# Fitting a nanobody to glutathione S-transferase alpha-4

A glutamate sits among the methionines, leucines and aromatic rings of a largely helical surface on the C-terminal domain of rat glutathione S-transferase alpha-4. That surface is the target for a 116-residue nanobody.

Target sequence: DLKERVRIDMYADGTQDLMMMIIGAPFKAPQEKEESLALAVKRAKNRYFPVFEKILKDHGEAFLVGNQLSWADIQLLEAILMVEEVSAPVLSDFPLLQAFKTRISNIPTIKKFLQPGSQRKPPP

Starting nanobody: QLQLVESGGGLVQAGGSLRLSCTASGSGYNMGWFRQGPGKEREFVAYIMWFGGTTYYADSVKGRFTISRDNAKNTLYLQMNSLKSEDTAVYYCAATKPFTSLPDVWGKGTRVTVSS

Backbone model:
Amino acid sequence: DLKERVRIDMYADGTQDLMMMIIGAPFKAPQEKEESLALAVKRAKNRYFPVFEKILKDHGEAFLVGNQLSWADIQLLEAILMVEEVSAPVLSDFPLLQAFKTRISNIPTIKKFLQPGSQRKPPP
Amino acid sequence: QLQLVESGGGLVQAGGSLRLSCTASGSGYNMGWFRQGPGKEREFVAYIMWFGGTTYYADSVKGRFTISRDNAKNTLYLQMNSLKSEDTAVYYCAATKPFTSLPDVWGKGTRVTVSS
Repeated sequence: DLKERVRIDMYADGTQDLMMMIIGAPFKAPQEKEESLALAVKRAKNRYFPVFEKILKDHGEAFLVGNQLSWADIQLLEAILMVEEVSAPVLSDFPLLQAFKTRISNIPTIKKFLQPGSQRKPPP
Repeated sequence: QLQLVESGGGLVQAGGSLRLSCTASGSGYNMGWFRQGPGKEREFVAYIMWFGGTTYYADSVKGRFTISRDNAKNTLYLQMNSLKSEDTAVYYCAATKPFTSLPDVWGKGTRVTVSS
């Protein structure tokens, strides 16, 4: 559906600023790194996650768009997991996002990438 | 062990173009380009997702740089157009396991020098 395609693209793009702040932070001076990560967490909690929580509530389905997995869901999961690496309790006020994380993480192809030993550790 | 090898760096005049390549020994990673200019911190340039191919760019390169990949060759590209002196840097290819924020593997880098 063309409308669904447009919406998928819009939601996927909506996390770009947040992801860029996190991706870039390890390469800043220590104080700038902490400030950038703190800002990313603040924006996630105050801007991005409330919007996606409402989208999930209003849509009422398992996925962001339509009734099947799309790039928007994978992108949101990426953003969620990246922010959680910075601040573990970030989803405490967002029960639909918590359920979403669990639901999408258990899809077989995605679960494979999340297996123990697939490690989110810094490189040696 | 995943290995990344960059190539394509060189000397180019401002306004010019250059294409960087990064050959990976494996697949299934989010891939990106980072750069470190003289006396500066390493900074994010561009990123492409393992699934769906969604791309991200730093504001300083939007509209001038294009990231792409050839999955058959396990090769990541960075097409750099309208180059400026501030684009002078060592450019690094990096790979990140899906759903993680920190690159797991880095290339050795390729130098790009933009002269006025």

All structures and binding outcomes here are computed, and none is measured. Numbering runs sequentially along each chain and follows no antibody scheme. Substitutions are always in the binder, each made on the best design so far.

## 1. M49→F

Should we expect M49→F to boost binding? No, the prediction is about the same. Methionine rests against target E78, and phenylalanine keeps that contact while reaching target M19 and I23. The added hydrophobic contact brings no clear benefit here, so methionine stays.

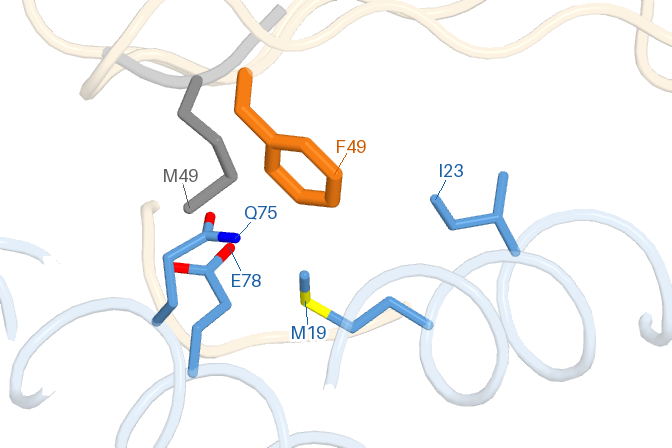
M49→F, with the old side chain gray, the new one orange, and target M19, I23, Q75 and E78 blue. In every panel, a dashed line is a polar contact in that particular model; the discussion ignores those that don't recur across predictions.

## 2. T54→A

Is T54→A worse at binding than the best design so far? No, the two are predicted to be comparable. Threonine only grazes target Q75, and alanine finds no lasting partner, so there is probably little to lose. The starting design stands.

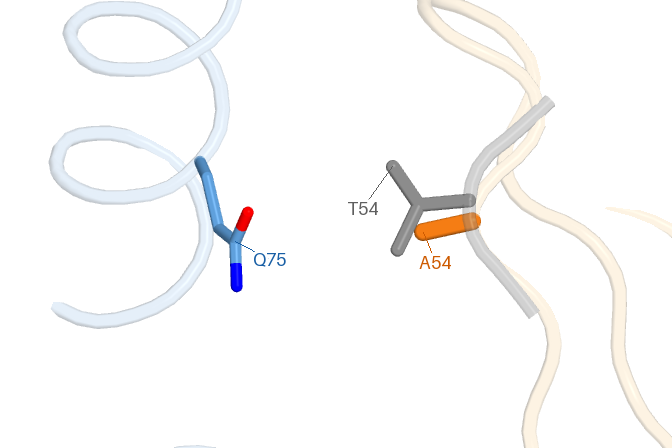
T54→A beside target Q75.

## 3. N30→Y

Should N30→Y be considered a downgrade? Yes, it is a predicted downgrade. Asparagine hydrogen-bonds to target E78, whereas the tyrosine variant cannot be placed reliably. The bulky ring may fit poorly where a short amide meets the carboxylate, and N30 is kept.

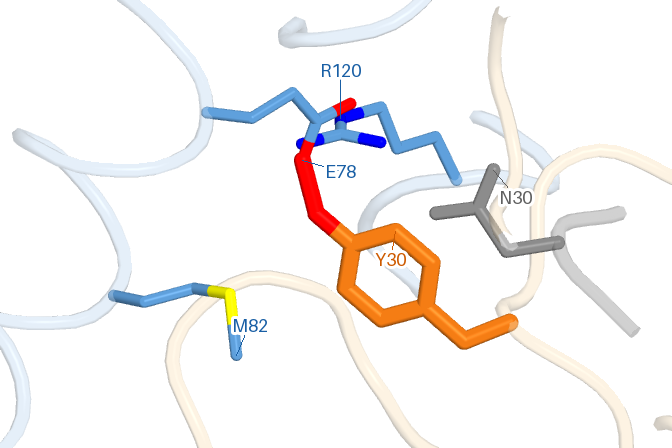
N30→Y with target E78, M82 and R120.

## 4. P98→L

Is there any binding penalty from P98→L? None; the model gives it a bonus. Both residues lie against target F113, but leucine's longer side chain and freer backbone may suit that ring better. Binder F51 also trades target W71 for F113, while binder W50 loses its contact with that phenylalanine. L98 is carried forward.

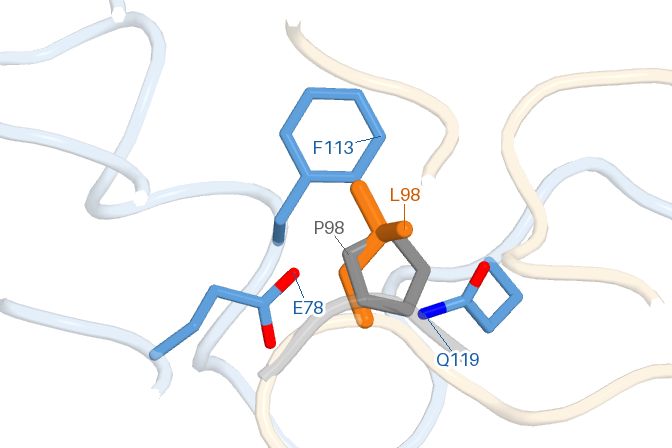
P98→L with target E78, F113 and Q119.

## 5. M49→F/T54→S/L102→R

How does M49→F/T54→S/L102→R change affinity? It probably raises it, according to the prediction. F49 adds target M20 and I23 to methionine's contacts with M19 and E78. S54 hydrogen-bonds to target Q16, where threonine leans on target Q75, and R102 gives up leucine's contact with target P26. Nearby, binder Y56 leaves target M19 and I23 and gains a hydrogen bond to D17.

Fuller hydrophobic coverage and new polar bonds could both help, but no single substitution can take the credit. All three are carried forward.

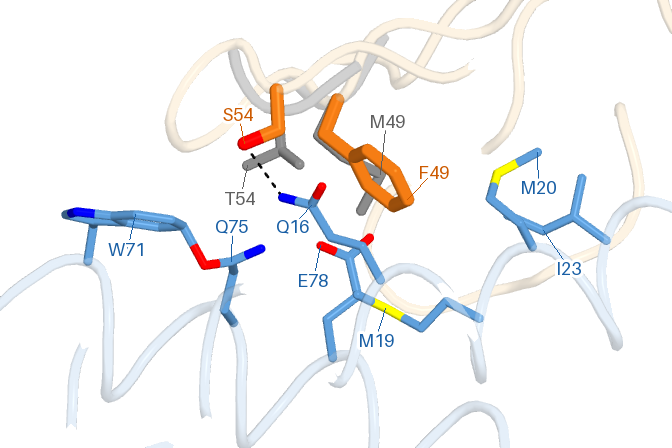
M49→F/T54→S with target Q16, M19, M20, I23, Q75 and E78.

## 6. S54→T/S101→T/R102→L

Should we expect S54→T/S101→T/R102→L to boost binding? No, expect a steep decline. T54 loses the hydrogen bond to target Q16. T101 keeps target M82 and E85 but loses I23, while L102 regains target P26. Binder Y56 also loses its bond to target D17. A weakened polar network is a plausible cause, though the substitutions cannot be separated. Design 5 remains the best so far.

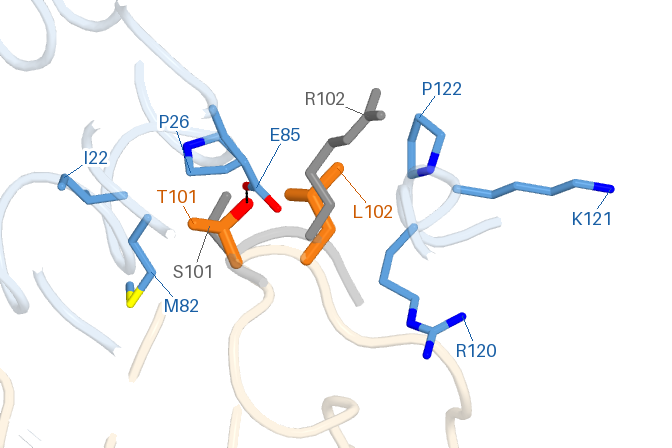
S101→T/R102→L with target I22, P26, M82 and E85.

## 7. F99→Y

Does F99→Y bind worse than the best design so far? Yes, far worse in the model. Phenylalanine nestles among target I74, L77, E78, L81, I110, F113 and L114, with a backbone hydrogen bond to E78. Tyrosine meets only target L81, L114 and K121 in a shifted pose, and binder N30 loses its bond to target E78. This mostly oily pocket probably cannot accommodate the added hydroxyl, so F99 stays.

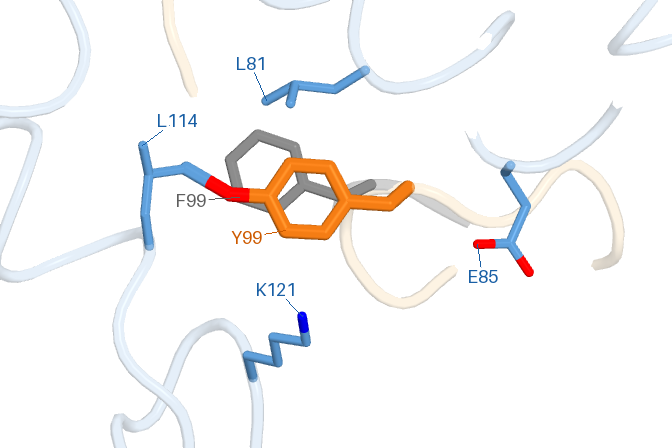
F99→Y with target L81, E85, L114 and K121, the old binder laid onto the new pose.

## 8. F49→R/F51→M/F99→M

Does F49→R/F51→M/F99→M count as a downgrade? Yes, a large one is predicted. It removes aromatic rings from the target's M19, M20 and I23 patch, from beside its I74 and F113, and from the pocket around its L77. No dependable pose emerges to show new contacts. Charge on a greasy patch and a poorly filled pocket are both possible causes, and nothing is kept.

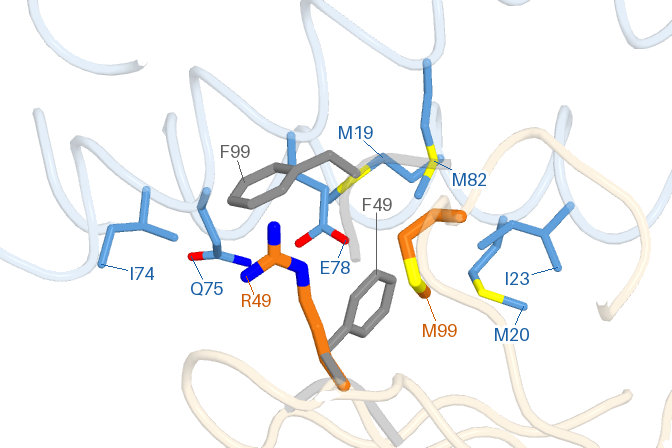
F49→R/F99→M laid onto the earlier design's pose, with target M19, M20, I23, I74 and E78.

## 9. F49→Y/S54→M/K97→T

Is there a binding penalty from F49→Y/S54→M/K97→T? Yes, a heavy computed penalty. The pose shifts, and Y49 lies against target E78 and M82, away from M19, M20 and I23. M54 cannot supply serine's hydrogen bond to target Q16, while position 97 only brushes the target before and after. Binder Y56 also loses target D17. A looser hold on that helix may explain the result, and design 5 stands.

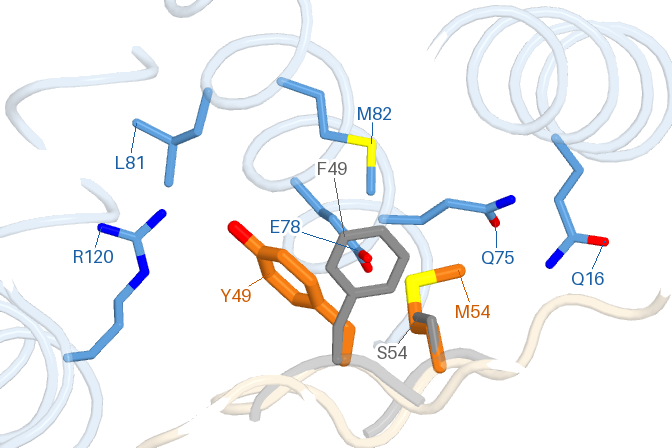
F49→Y/S54→M with target Q16, Q75, E78 and M82, the old binder laid onto the new pose.

## 10. F51→V

What does F51→V do to affinity? It is predicted to raise it. Phenylalanine contacts target I74 and F113. Valine instead sits against target W71 and Q75, and its backbone hydrogen-bonds to target Q16. The smaller side chain may let the loop settle more comfortably, even though binder F49 loses target M20. V51 is carried forward.

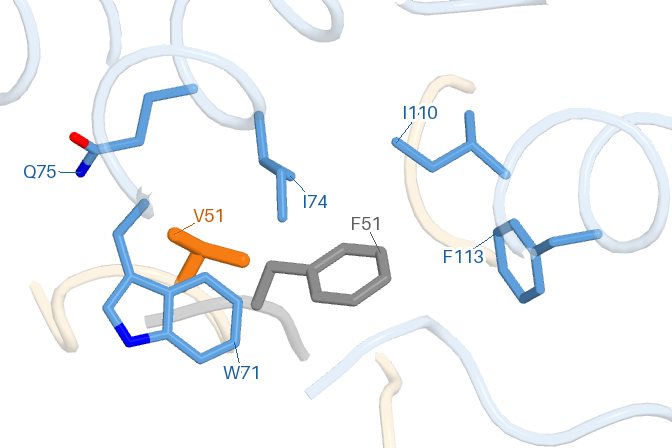
F51→V with target W71, I74, Q75 and F113.

## 11. F49→M

Should we expect a boost from F49→M? No, expect a sharp decline. Phenylalanine spans target Q16, M19 and I23, and with methionine the model finds no convincing placement. The two residues are comparable in design 1, so the ring's value appears to depend on the substitutions adopted since, perhaps the nearby V51 and S54. F49 stays.

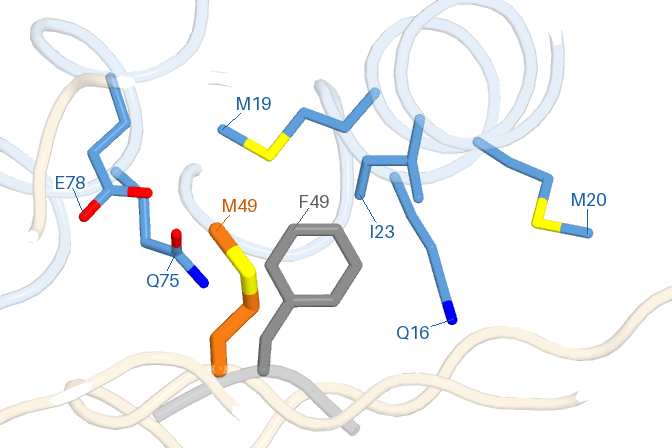
F49→M with target Q16, M19, M20 and I23.

## 12. G28→E/S54→F/S101→L

Is G28→E/S54→F/S101→L a weaker binder than the best design so far? Yes, it is predicted to be much weaker. G28 merely skims target P122, but S54 and S101 hydrogen-bond to target Q16 and E85, respectively. Their larger, nonpolar replacements cannot make those side-chain bonds. That is a reasonable explanation, although the variant has no trustworthy pose to check it against. Design 10 stands.

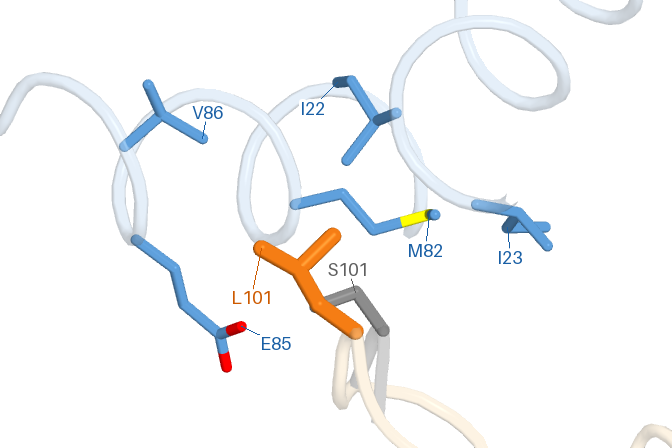
S101→L with target I22, I23, M82, E85 and V86.

## 13. V51→F/S54→T/S101→T

Should V51→F/S54→T/S101→T be regarded as a downgrade? Yes, the model makes it a severe one. F51 returns to target I74 and F113, T101 adds target I22, and the pose shifts. Yet the hydrogen bonds to target Q16 and E85 survive, so the contacts do not explain the size of the drop. Design 6 shares both threonines, hinting that an extra methyl group is unwelcome at one or both positions. None of these substitutions is kept.

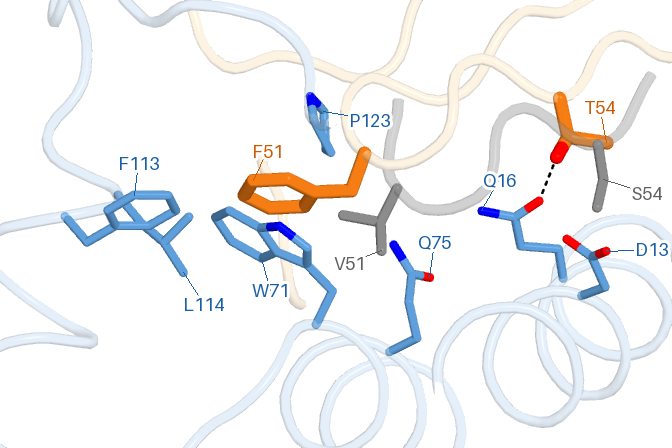
V51→F/S54→T with target D13, Q16, W71, Q75 and F113.

## 14. L98→D

Does L98→D carry any binding penalty? Yes, a large one is predicted. Leucine's contact with target F113 disappears, and the binder adopts a different pose with aspartate near target E85. Lost hydrophobic contact and repulsion between the carboxylates probably both contribute. L98 stays.

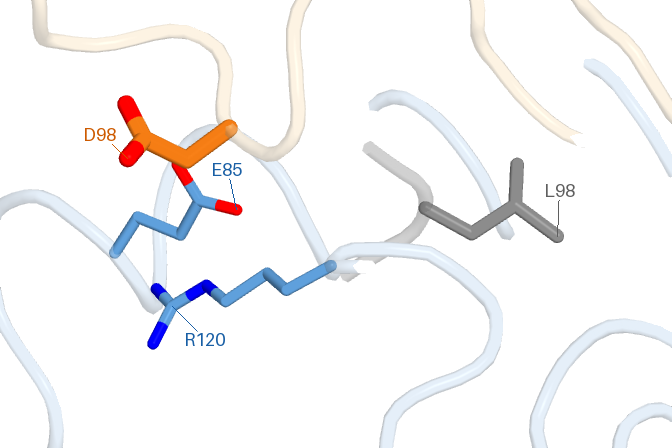
L98→D with target E85 and R120, the old binder laid onto the new pose.

## 15. F49→S/G52→T/L98→Y

How does F49→S/G52→T/L98→Y change affinity? It is predicted to lower it greatly. Serine is probably too small to cover target Q16, M19 and I23 as F49 does. Threonine adds bulk where glycine grazes target Q75, and tyrosine replaces the leucine beside target F113. With no reliable pose, the cause remains open, and design 10 stands.

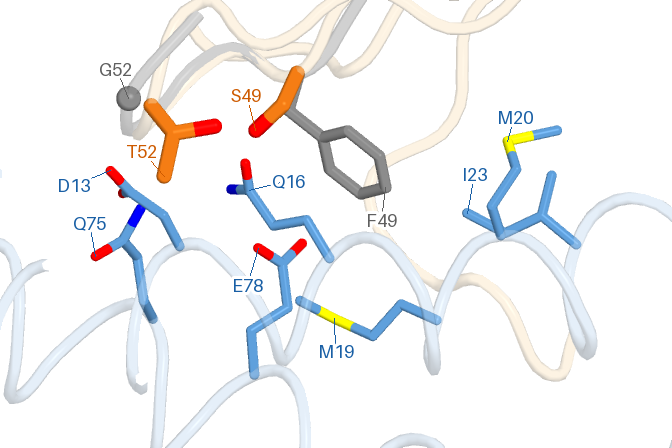
F49→S/G52→T laid onto the earlier design's pose, with target Q16, M19, I23 and Q75.

## 16. W50→H

Should we expect W50→H to improve binding? No, expect a decline. Tryptophan makes only glancing contact with target P122, and histidine has no steady partner, so the contacts explain little. The larger ring may help shape the binder's own loop. W50 is kept.

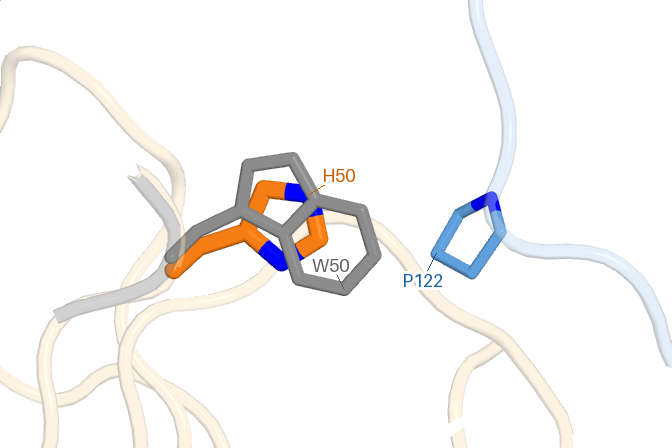
W50→H beside target P122.

## 17. V51→Y/K97→L/F99→H

Is V51→Y/K97→L/F99→H worse at binding than the best design so far? Yes, it is computed to be far worse. Y51 keeps target Q16 and W71 but loses Q75, and L97 loses lysine's hydrogen bond to the backbone of target F113. In the shifted pose, H99 only skims target E85 and the stretch from L114 to G117, while binder L98 moves against target E78 and L114. Losing phenylalanine from the pocket is a likely contributor, as in design 7, but is not isolated here. These substitutions are dropped.

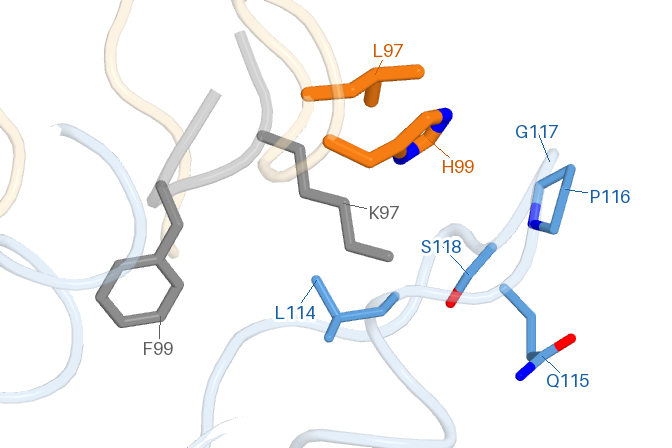
K97→L/F99→H with target L114 through S118, the old binder laid onto the new pose.

## What this target wants from a binder

The best design overall is design 10, which carries M49→F/F51→V/T54→S/P98→L/L102→R. It is predicted to bind far better than the starting nanobody, with moderate confidence in the modelled interface.

Final sequence: QLQLVESGGGLVQAGGSLRLSCTASGSGYNMGWFRQGPGKEREFVAYIFWVGGSTYYADSVKGRFTISRDNAKNTLYLQMNSLKSEDTAVYYCAATKLFTSRPDVWGKGTRVTVSS

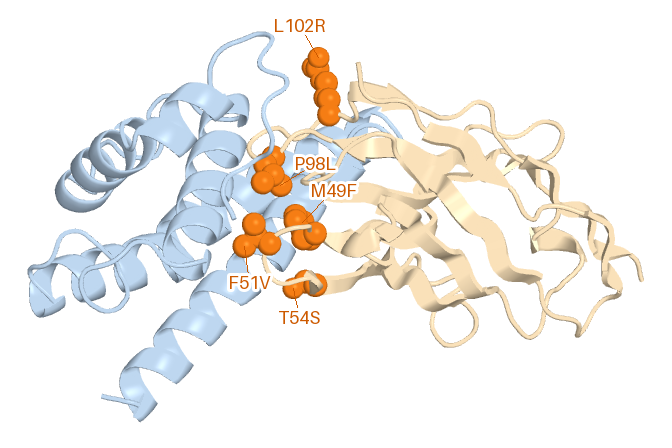
The final complex, with the target pale blue, the binder pale orange and the side chains that differ from the start as orange spheres.

The predictions favor hydrophobic side chains in two regions. Binder F99 fills the pocket lined by target I74, L77, L81, F113 and L114, with binder L98 alongside. Binder F49 and Y47 together cover the target's M19, M20 and I23. At binder position 51, a compact valine against target W71 and Q75 is preferred to phenylalanine.

Around these, the favored design pairs polar groups: binder N30 with target E78, binder S54 and the V51 backbone with target Q16, binder Y56 with target D17, binder S101 with target E85, and binder K97 with the backbone of target F113. Support for the serines and lysine comes only from combined substitutions, and binder R102 has no demonstrated benefit of its own.

The predictions argue against tyrosine at binder positions 30 and 99, aspartate at 98, histidine at 50 and, once the other substitutions are in place, methionine at 49. More tentatively, they disfavor polar replacements at 49 and side chains larger than serine at 54 and 101.